# Reshaping a minibinder against a TRM61 domain

A phenylalanine, set in a helix beside a serine-glycine loop, marks the binding site on this target, a TRM61 C-terminal domain-containing protein from Thermoprotei, named for the catalytic subunit of tRNA (adenine(58)-N(1))-methyltransferase.

Target: MILVKSGIGPGSRVVEAGTGSGFLTAYLAHAVRPDGRVYSYELRPEFQEVARRNLSILGLDCFVTFKLKDIRDGIDEDDVDAVILDMPSPWAVVEHAYAKLRHGGSFVAFVPTVNQMERVALELRRRGFLDVEALELMAREYKVAPGETRPVTVSVTHTGFLVCARRP

Starting binder: RTIRILQSLKLDDYLIVQFEFDGETYNLFATEDKSAVNTEDGEEVDLDVPVYMEGDDIVRLEVDGVPVRFRAAR

Here is the predicted structure of the unmutated complex.
Amino acid sequence: MILVKSGIGPGSRVVEAGTGSGFLTAYLAHAVRPDGRVYSYELRPEFQEVARRNLSILGLDCFVTFKLKDIRDGIDEDDVDAVILDMPSPWAVVEHAYAKLRHGGSFVAFVPTVNQMERVALELRRRGFLDVEALELMAREYKVAPGETRPVTVSVTHTGFLVCARRP
Amino acid sequence: RTIRILQSLKLDDYLIVQFEFDGETYNLFATEDKSAVNTEDGEEVDLDVPVYMEGDDIVRLEVDGVPVRFRAAR
Repeated sequence: MILVKSGIGPGSRVVEAGTGSGFLTAYLAHAVRPDGRVYSYELRPEFQEVARRNLSILGLDCFVTFKLKDIRDGIDEDDVDAVILDMPSPWAVVEHAYAKLRHGGSFVAFVPTVNQMERVALELRRRGFLDVEALELMAREYKVAPGETRPVTVSVTHTGFLVCARRP
Repeated sequence: RTIRILQSLKLDDYLIVQFEFDGETYNLFATEDKSAVNTEDGEEVDLDVPVYMEGDDIVRLEVDGVPVRFRAAR
């Protein structure tokens, strides 16, 4: 979903926050090969060190620039293709993202609640982002059988909300 | 005790998996030779997770002795 909505691919320059253990970072690092780069922001040095080791295990650390910085204080990179946020208070980054995204660049945020989804979406519109979309991510497993295809009895697992927009 | 696979990605050289175990979320990063398991936020954990590649994107994990098989996404 993120790649489809953001247009991230080979050669993309992507800002990510927060790094965490590096799970999304690894996915993005793979997607931007061979010429792209992920600039991954993490506030806590101990978490960043774990992420660096995890990426090194995969051989993907060479596509990542790890930034030990609170992204709410600003984005260092200019004319980036995408800003991808999985962090508390992503609305605080909207102004910085607007200033640093290239024309046509993508903003994407993951948030766990409807209230946070609304807040990010409204801030994106206020700042002047285009094509603001708010999506719920849901997975529903289906039992597939001839003439008996139906949802699995277990209910949909929550996966959160995605807010996407484009920099004019 | 239950294991739920939340996300997975299998590439030619490596596998990444996010799974839930006993109410906590973990990330697994693995190649043929090496692996690491961390909490979602990056804390290293003393959790033994053997990984077995069973062909055609089929993966078997054993989380603290509890097995799970799944088809990893590409």

The 74-residue binder lays its strands across that phenylalanine, the target's F23. All structures and outcomes here are computed rather than measured. Each mutant carries replacements in the binder and is compared with the incumbent, the best design so far.

## Q18→W/F29→S

Q18 rests on target F23, while F29 nestles among target S21, G22, F23, N54 and L58. What if the first grows and the second shrinks?

Prediction: Binding is greatly reduced. No reliable pose emerges. Serine probably cannot fill the ring's space, though tryptophan may also crowd the interface.

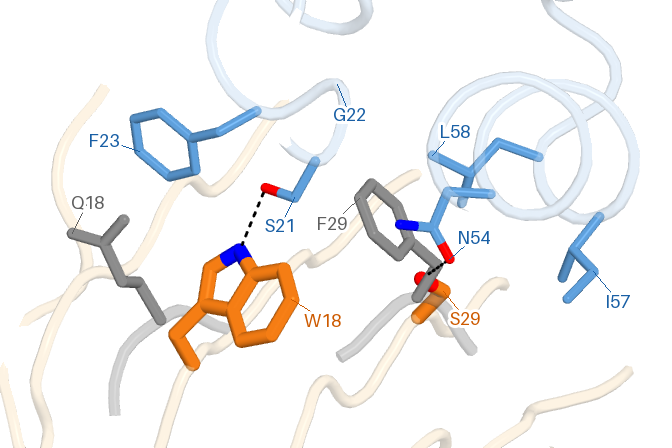
Q18→W/F29→S near target S21, G22, F23, N54 and L58, with old side chains gray, new ones orange and target residues blue. In every panel, a dashed line is a polar contact in that particular model; the description keeps to bonds found in a majority of the models.

## N27→E/N38→L

N27 hydrogen-bonds to target S21 and touches F23; N38 hydrogen-bonds to target N54. How do an acid and a hydrocarbon compare with these amides?

Prediction: The mutant is expected to be a weaker binder. E27 keeps the S21 bond but leaves F23. L38, whose side chain cannot hydrogen-bond, only grazes N54. Either loss could matter.

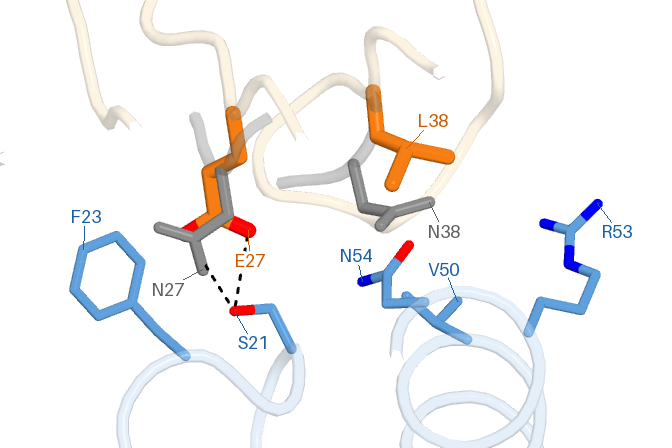
N27→E/N38→L near target S21, F23 and N54.

## L11→H/G42→F

L11 lies against target H30, and loop residue G42 skims target S21 and V50. What do rings do here?

Prediction: Affinity falls sharply, and the binder finds no convincing placement. Histidine may be too polar, or the loop may not suit phenylalanine.

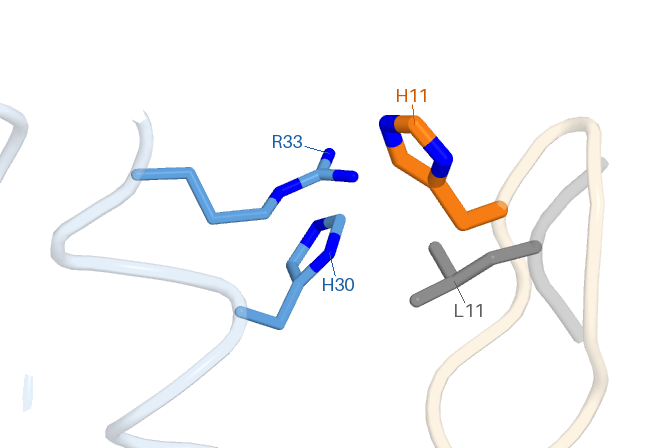
L11→H near target H30 and R33.

## L9→F/F29→N

L9 leans on target Y27, and F29 fills the space between target F23 and L58. What follows from adding one ring and removing another?

Prediction: Binding is much reduced, with no dependable pose. This echoes the earlier mutant with a small polar residue at 29, making that position the likelier cause.

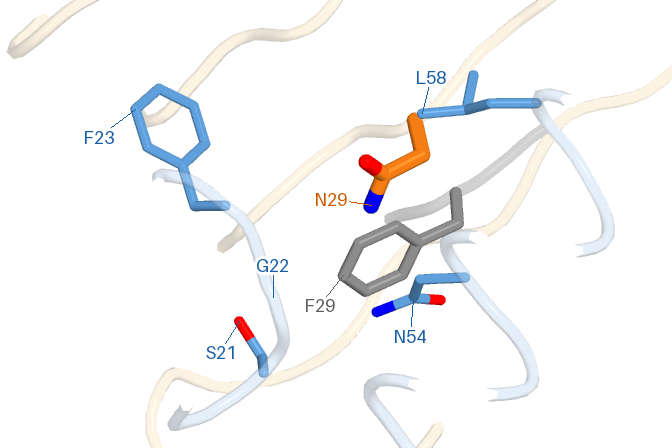
F29→N among target S21, G22, F23, N54 and L58.

## L15→E/E44→R

L15 brushes target L58, and E44 forms a salt bridge with target R53. How does the binder respond to these new charges?

Prediction: The pair is expected to reduce affinity severely, and the pose becomes uncertain. Arginine could repel R53, while glutamate could unsettle the binder's second strand.

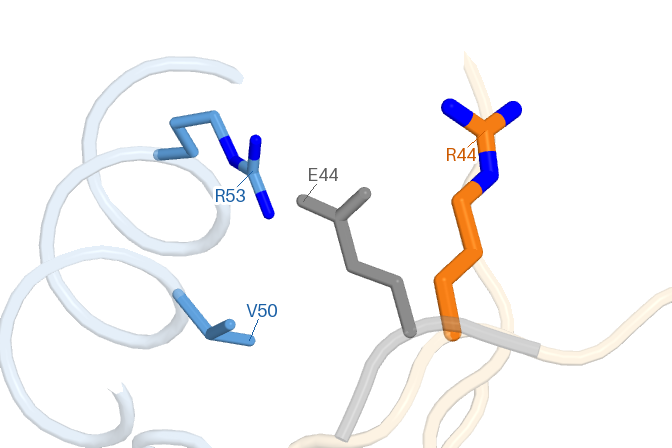
E44→R near target V50 and R53.

## N27→S/G42→Y

N27 contacts target S21 and F23, whereas G42 hardly reaches the target. What happens when bulk moves from strand to loop?

Prediction: Binding is essentially unchanged, so the incumbent stays. S27 loses steady contact, but Y42 settles against target G20, S21 and F47. With other contacts also shifting, gains and losses may cancel.

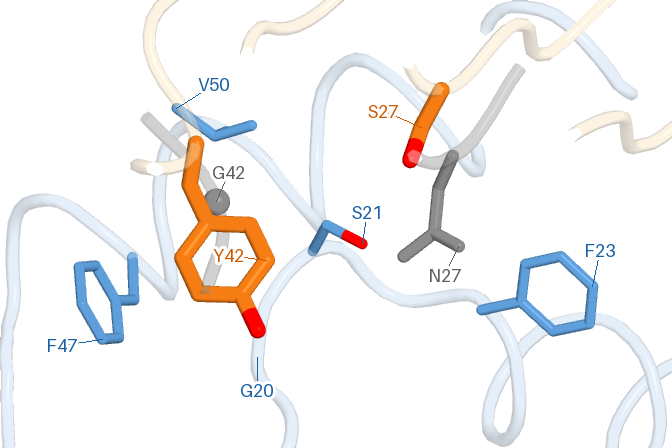
N27→S/G42→Y near target G20, S21, F23 and F47.

## Y14→K/S35→L

Y14 hydrogen-bonds to target H30 and lies against H30, L58 and L60. S35 grazes target I57. How do lysine and leucine fare?

Prediction: The mutant is expected to be a stronger binder and becomes the incumbent. K14 keeps L58 and L60, presumably through its long hydrocarbon stem, despite nearing the like charge of target R33. L35 makes no lasting contact. Binder L9 gains target F23, L11 gains Y27 and K34 gains I57, so a resettled interface may explain the improvement.

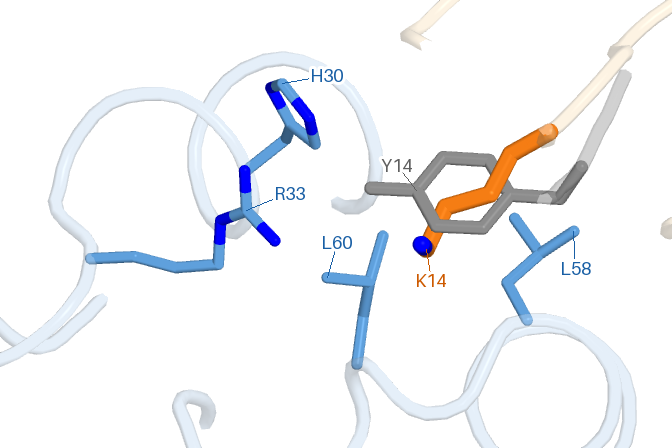
Y14→K near target H30, R33, L58 and L60.

## L15→V/V17→K

L15 and V17, both in the second strand, just reach target L58 and F23 respectively. How much do such light contacts matter?

Prediction: Binding is strongly reduced, and the pose shifts. Both new residues still only brush the same partners, so the contacts explain little. These positions may support the binder's fold.

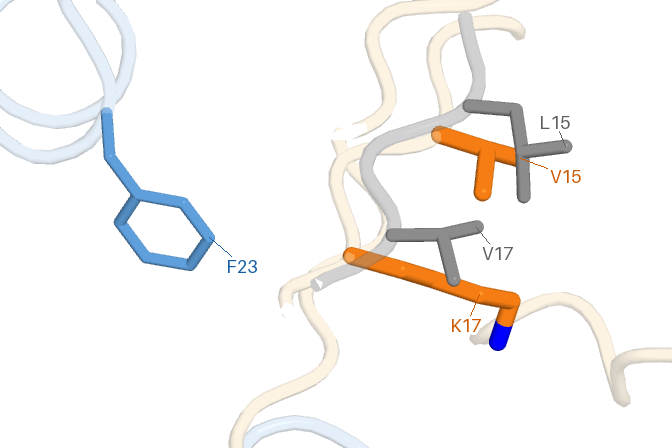
L15→V/V17→K near target F23, with the old binder laid onto the new pose.

## L11→I/R69→V

L11 now spans target Y27 and H30; R69 has no regular partner on the target. What do two beta-branched side chains do?

Prediction: A far weaker binder is expected. The pose moves, and I11 keeps H30 but loses Y27. Leucine's shape may fit better, although V69 could act indirectly.

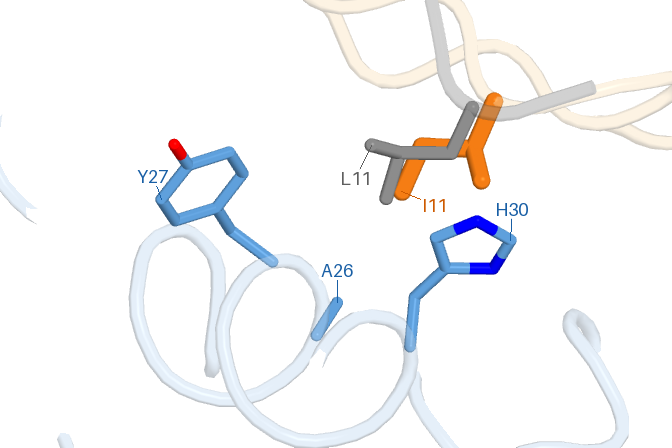
L11→I near target A26, Y27 and H30.

## F29→Y/R71→Q

F29 sits against target S21, G22, F23, N54 and L58, while R71 makes no steady contact. What does a hydroxyl on the ring change?

Prediction: The replacements are expected to reduce affinity. Y29 hydrogen-bonds to S21 and to the backbone of S21 and F23, and keeps N54 and L58. Q71 stays uninvolved. The new bonds may not repay the lost packing around F23 and the cost of burying a hydroxyl.

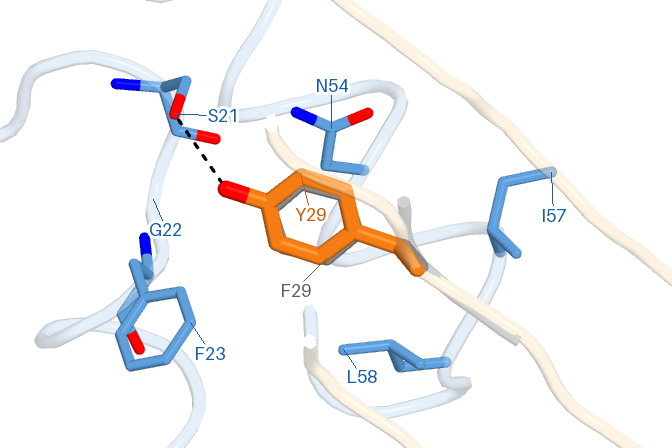
F29→Y among target S21, G22, F23, N54 and L58.

## L15→E/N38→S

L15 skims target L58; N38 touches target V50 and hydrogen-bonds to N54. How do an acid and a shorter polar group perform?

Prediction: Binding drops steeply, and the binder changes position. E15 still skims L58, while S38 seems too short to hold N54. Both replacements are suspects.

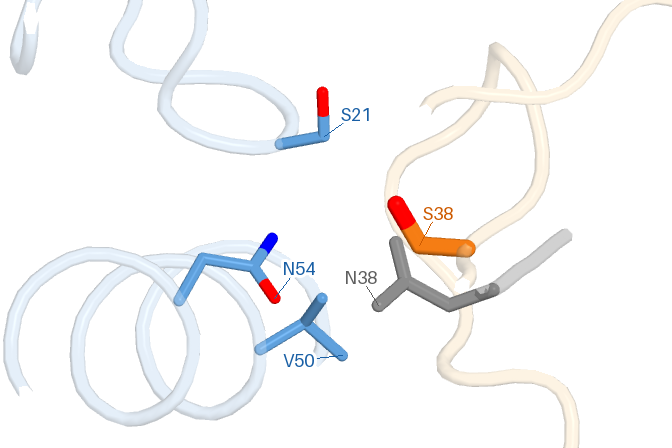
N38→S near target S21, V50 and N54.

## Q18→M/P50→R

Q18 now only grazes target F23, and binder P50 lacks steady target contact. What comes of changing these peripheral positions?

Prediction: Binding is improved, and this mutant takes over as incumbent. Methionine suits an aromatic neighbor in principle, yet M18 also just grazes F23, and R50 gains no partner. The contacts leave the improvement unexplained.

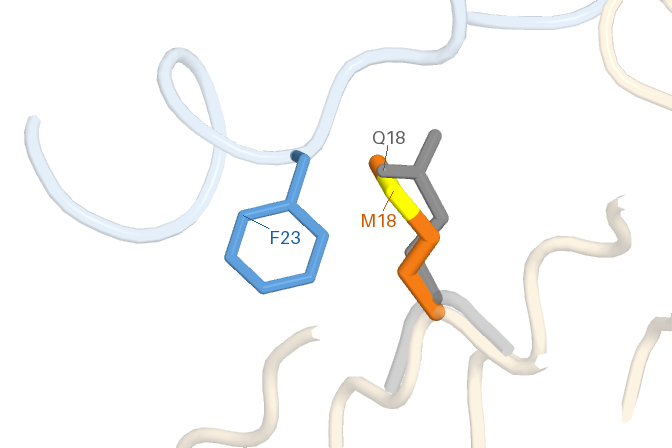
Q18→M beside target F23.

## K14→V/N27→M

K14 lies on target L58 and L60, close to R33, and N27 hydrogen-bonds to target S21. What if both become nonpolar?

Prediction: The mutant is expected to bind more weakly. V14 removes the like charge but reaches only L58, and M27 trades S21 for F23. Lost reach at 14 may contribute.

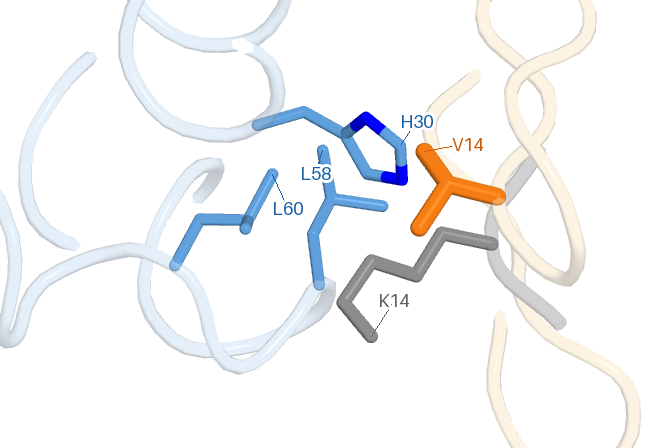
K14→V near target H30, L58 and L60.

## S8→D/L15→A

S8 brushes target F23, and L15 brushes target L58. How do aspartate and alanine serve in these strands?

Prediction: A large loss of affinity is expected, with no trustworthy pose. Aspartate generally suits strands poorly, and alanine may remove packing within the binder.

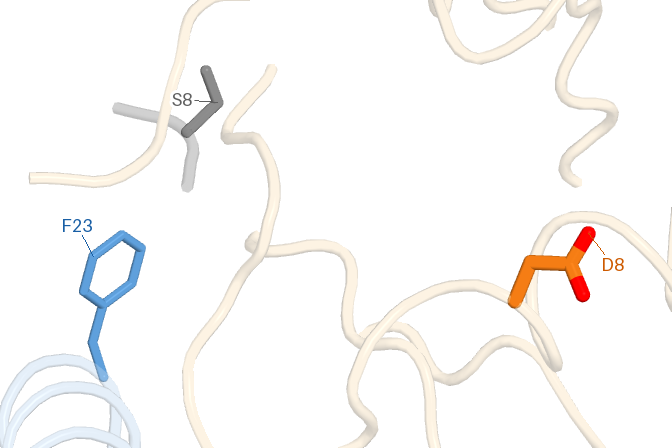
S8→D near target F23, with the mutant laid onto the earlier design's pose.

## S8→Q/N38→Y

S8 hardly meets target F23, while N38 hydrogen-bonds to target N54. What do larger polar side chains bring?

Prediction: Binding is greatly reduced. Q8 remains marginal, and Y38 rests on N54 without the hydrogen bond. Binder N27 and F29 lose packing on target S21, suggesting that the bulk disturbs neighboring contacts.

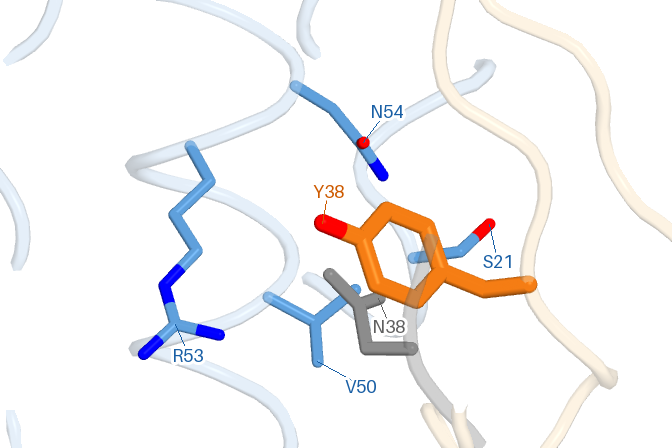
N38→Y near target S21, V50, R53 and N54.

## L9→F/V45→P

L9 contacts target F23 and Y27; loop residue V45 has no steady target contact. What do an aromatic ring and a stiffer loop offer?

Prediction: The pair is expected to enhance affinity, giving a new incumbent. F9 meets both target rings, and binder I16 moves from target L58 to Y27. P45 makes no lasting contact, so aromatic packing or loop rigidity could be responsible. The result also points to N29 as the trouble in L9→F/F29→N.

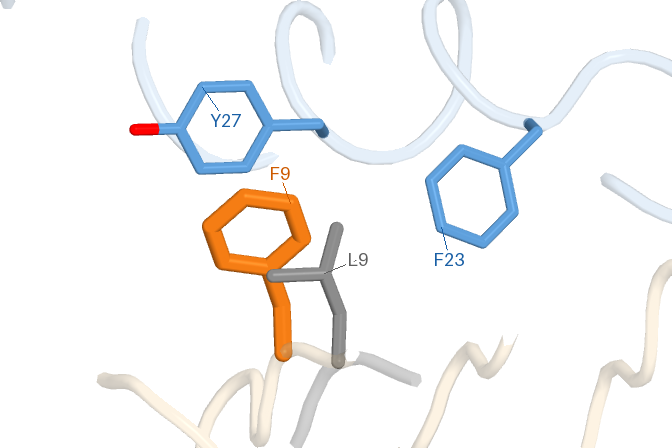
L9→F beside target F23 and Y27.

## L6→D/M18→Q

L6 has no regular target partner, and M18 now rests on target F23. What happens when both turn polar?

Prediction: Binding is about the same, and the incumbent remains. D6 grazes target H158, while Q18 keeps the F23 contact. Methionine therefore seems dispensable, unless D6 compensates.

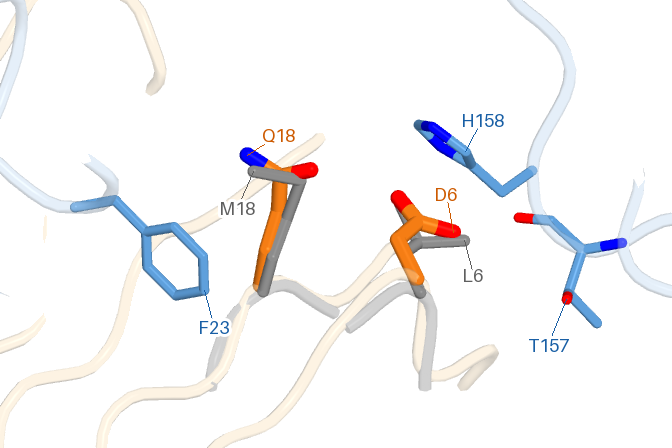
L6→D/M18→Q near target F23, T157 and H158.

## K14→L/F29→S

K14 touches target L58 and L60 near R33, and F29 lies between target F23 and L58. How does the binder do with leucine and serine?

Prediction: A much weaker binder is expected. L14 contacts H30 and L58, while S29 retains only L58. Binder Q7 and M18 lose F23, and N27 loses its S21 bond, as though the ring at 29 organized its surroundings.

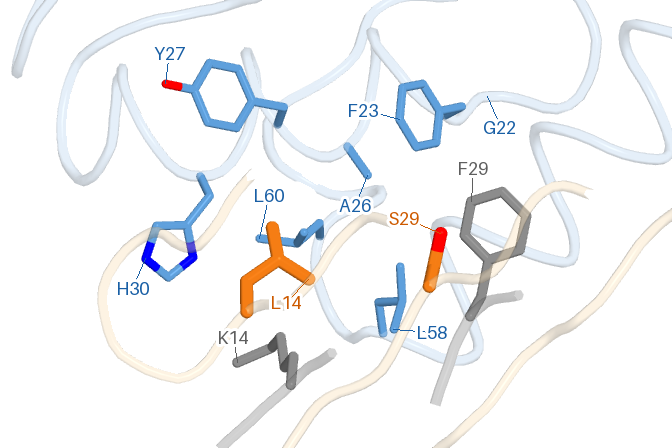
K14→L/F29→S near target G22, F23, H30, L58 and L60.

## The resulting design

The best design carries Y14→K/S35→L, Q18→M/P50→R and L9→F/V45→P. It has a confidently modelled interface and is predicted to bind far more strongly than the start.

Final binder: RTIRILQSFKLDDKLIVMFEFDGETYNLFATEDKLAVNTEDGEEPDLDVRVYMEGDDIVRLEVDGVPVRFRAAR

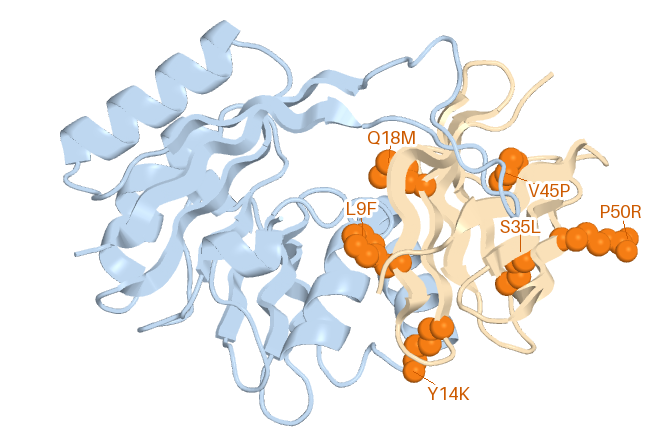
The final complex, with the target pale blue, the binder pale orange and side chains that differ from the start as orange spheres.

## What this target wants

The predictions favor enclosing target F23 with binder Q7, F9, I16, M18, N27 and F29. Phenylalanine at 29 has the best support, since serine, asparagine and tyrosine all accompany losses. An aromatic ring at 9 and leucine at 11 suit target Y27 and H30. Position 18 accepts methionine or glutamine.

Around this patch, the predictions favor asparagine at 38 to hydrogen-bond with target N54, and a long side chain at 14 that reaches target L58 and L60. Binder D12 adds a hydrogen bond to target H30 and a salt bridge with R33. The bond from binder N27 to target S21 appears more negotiable.

The predictions disfavor polar groups at 29, side chains at 38 that give up the hydrogen bond, and replacing S8, L11 or L15, even where contact is slight. Because replacements always come in pairs, each preference remains an inference.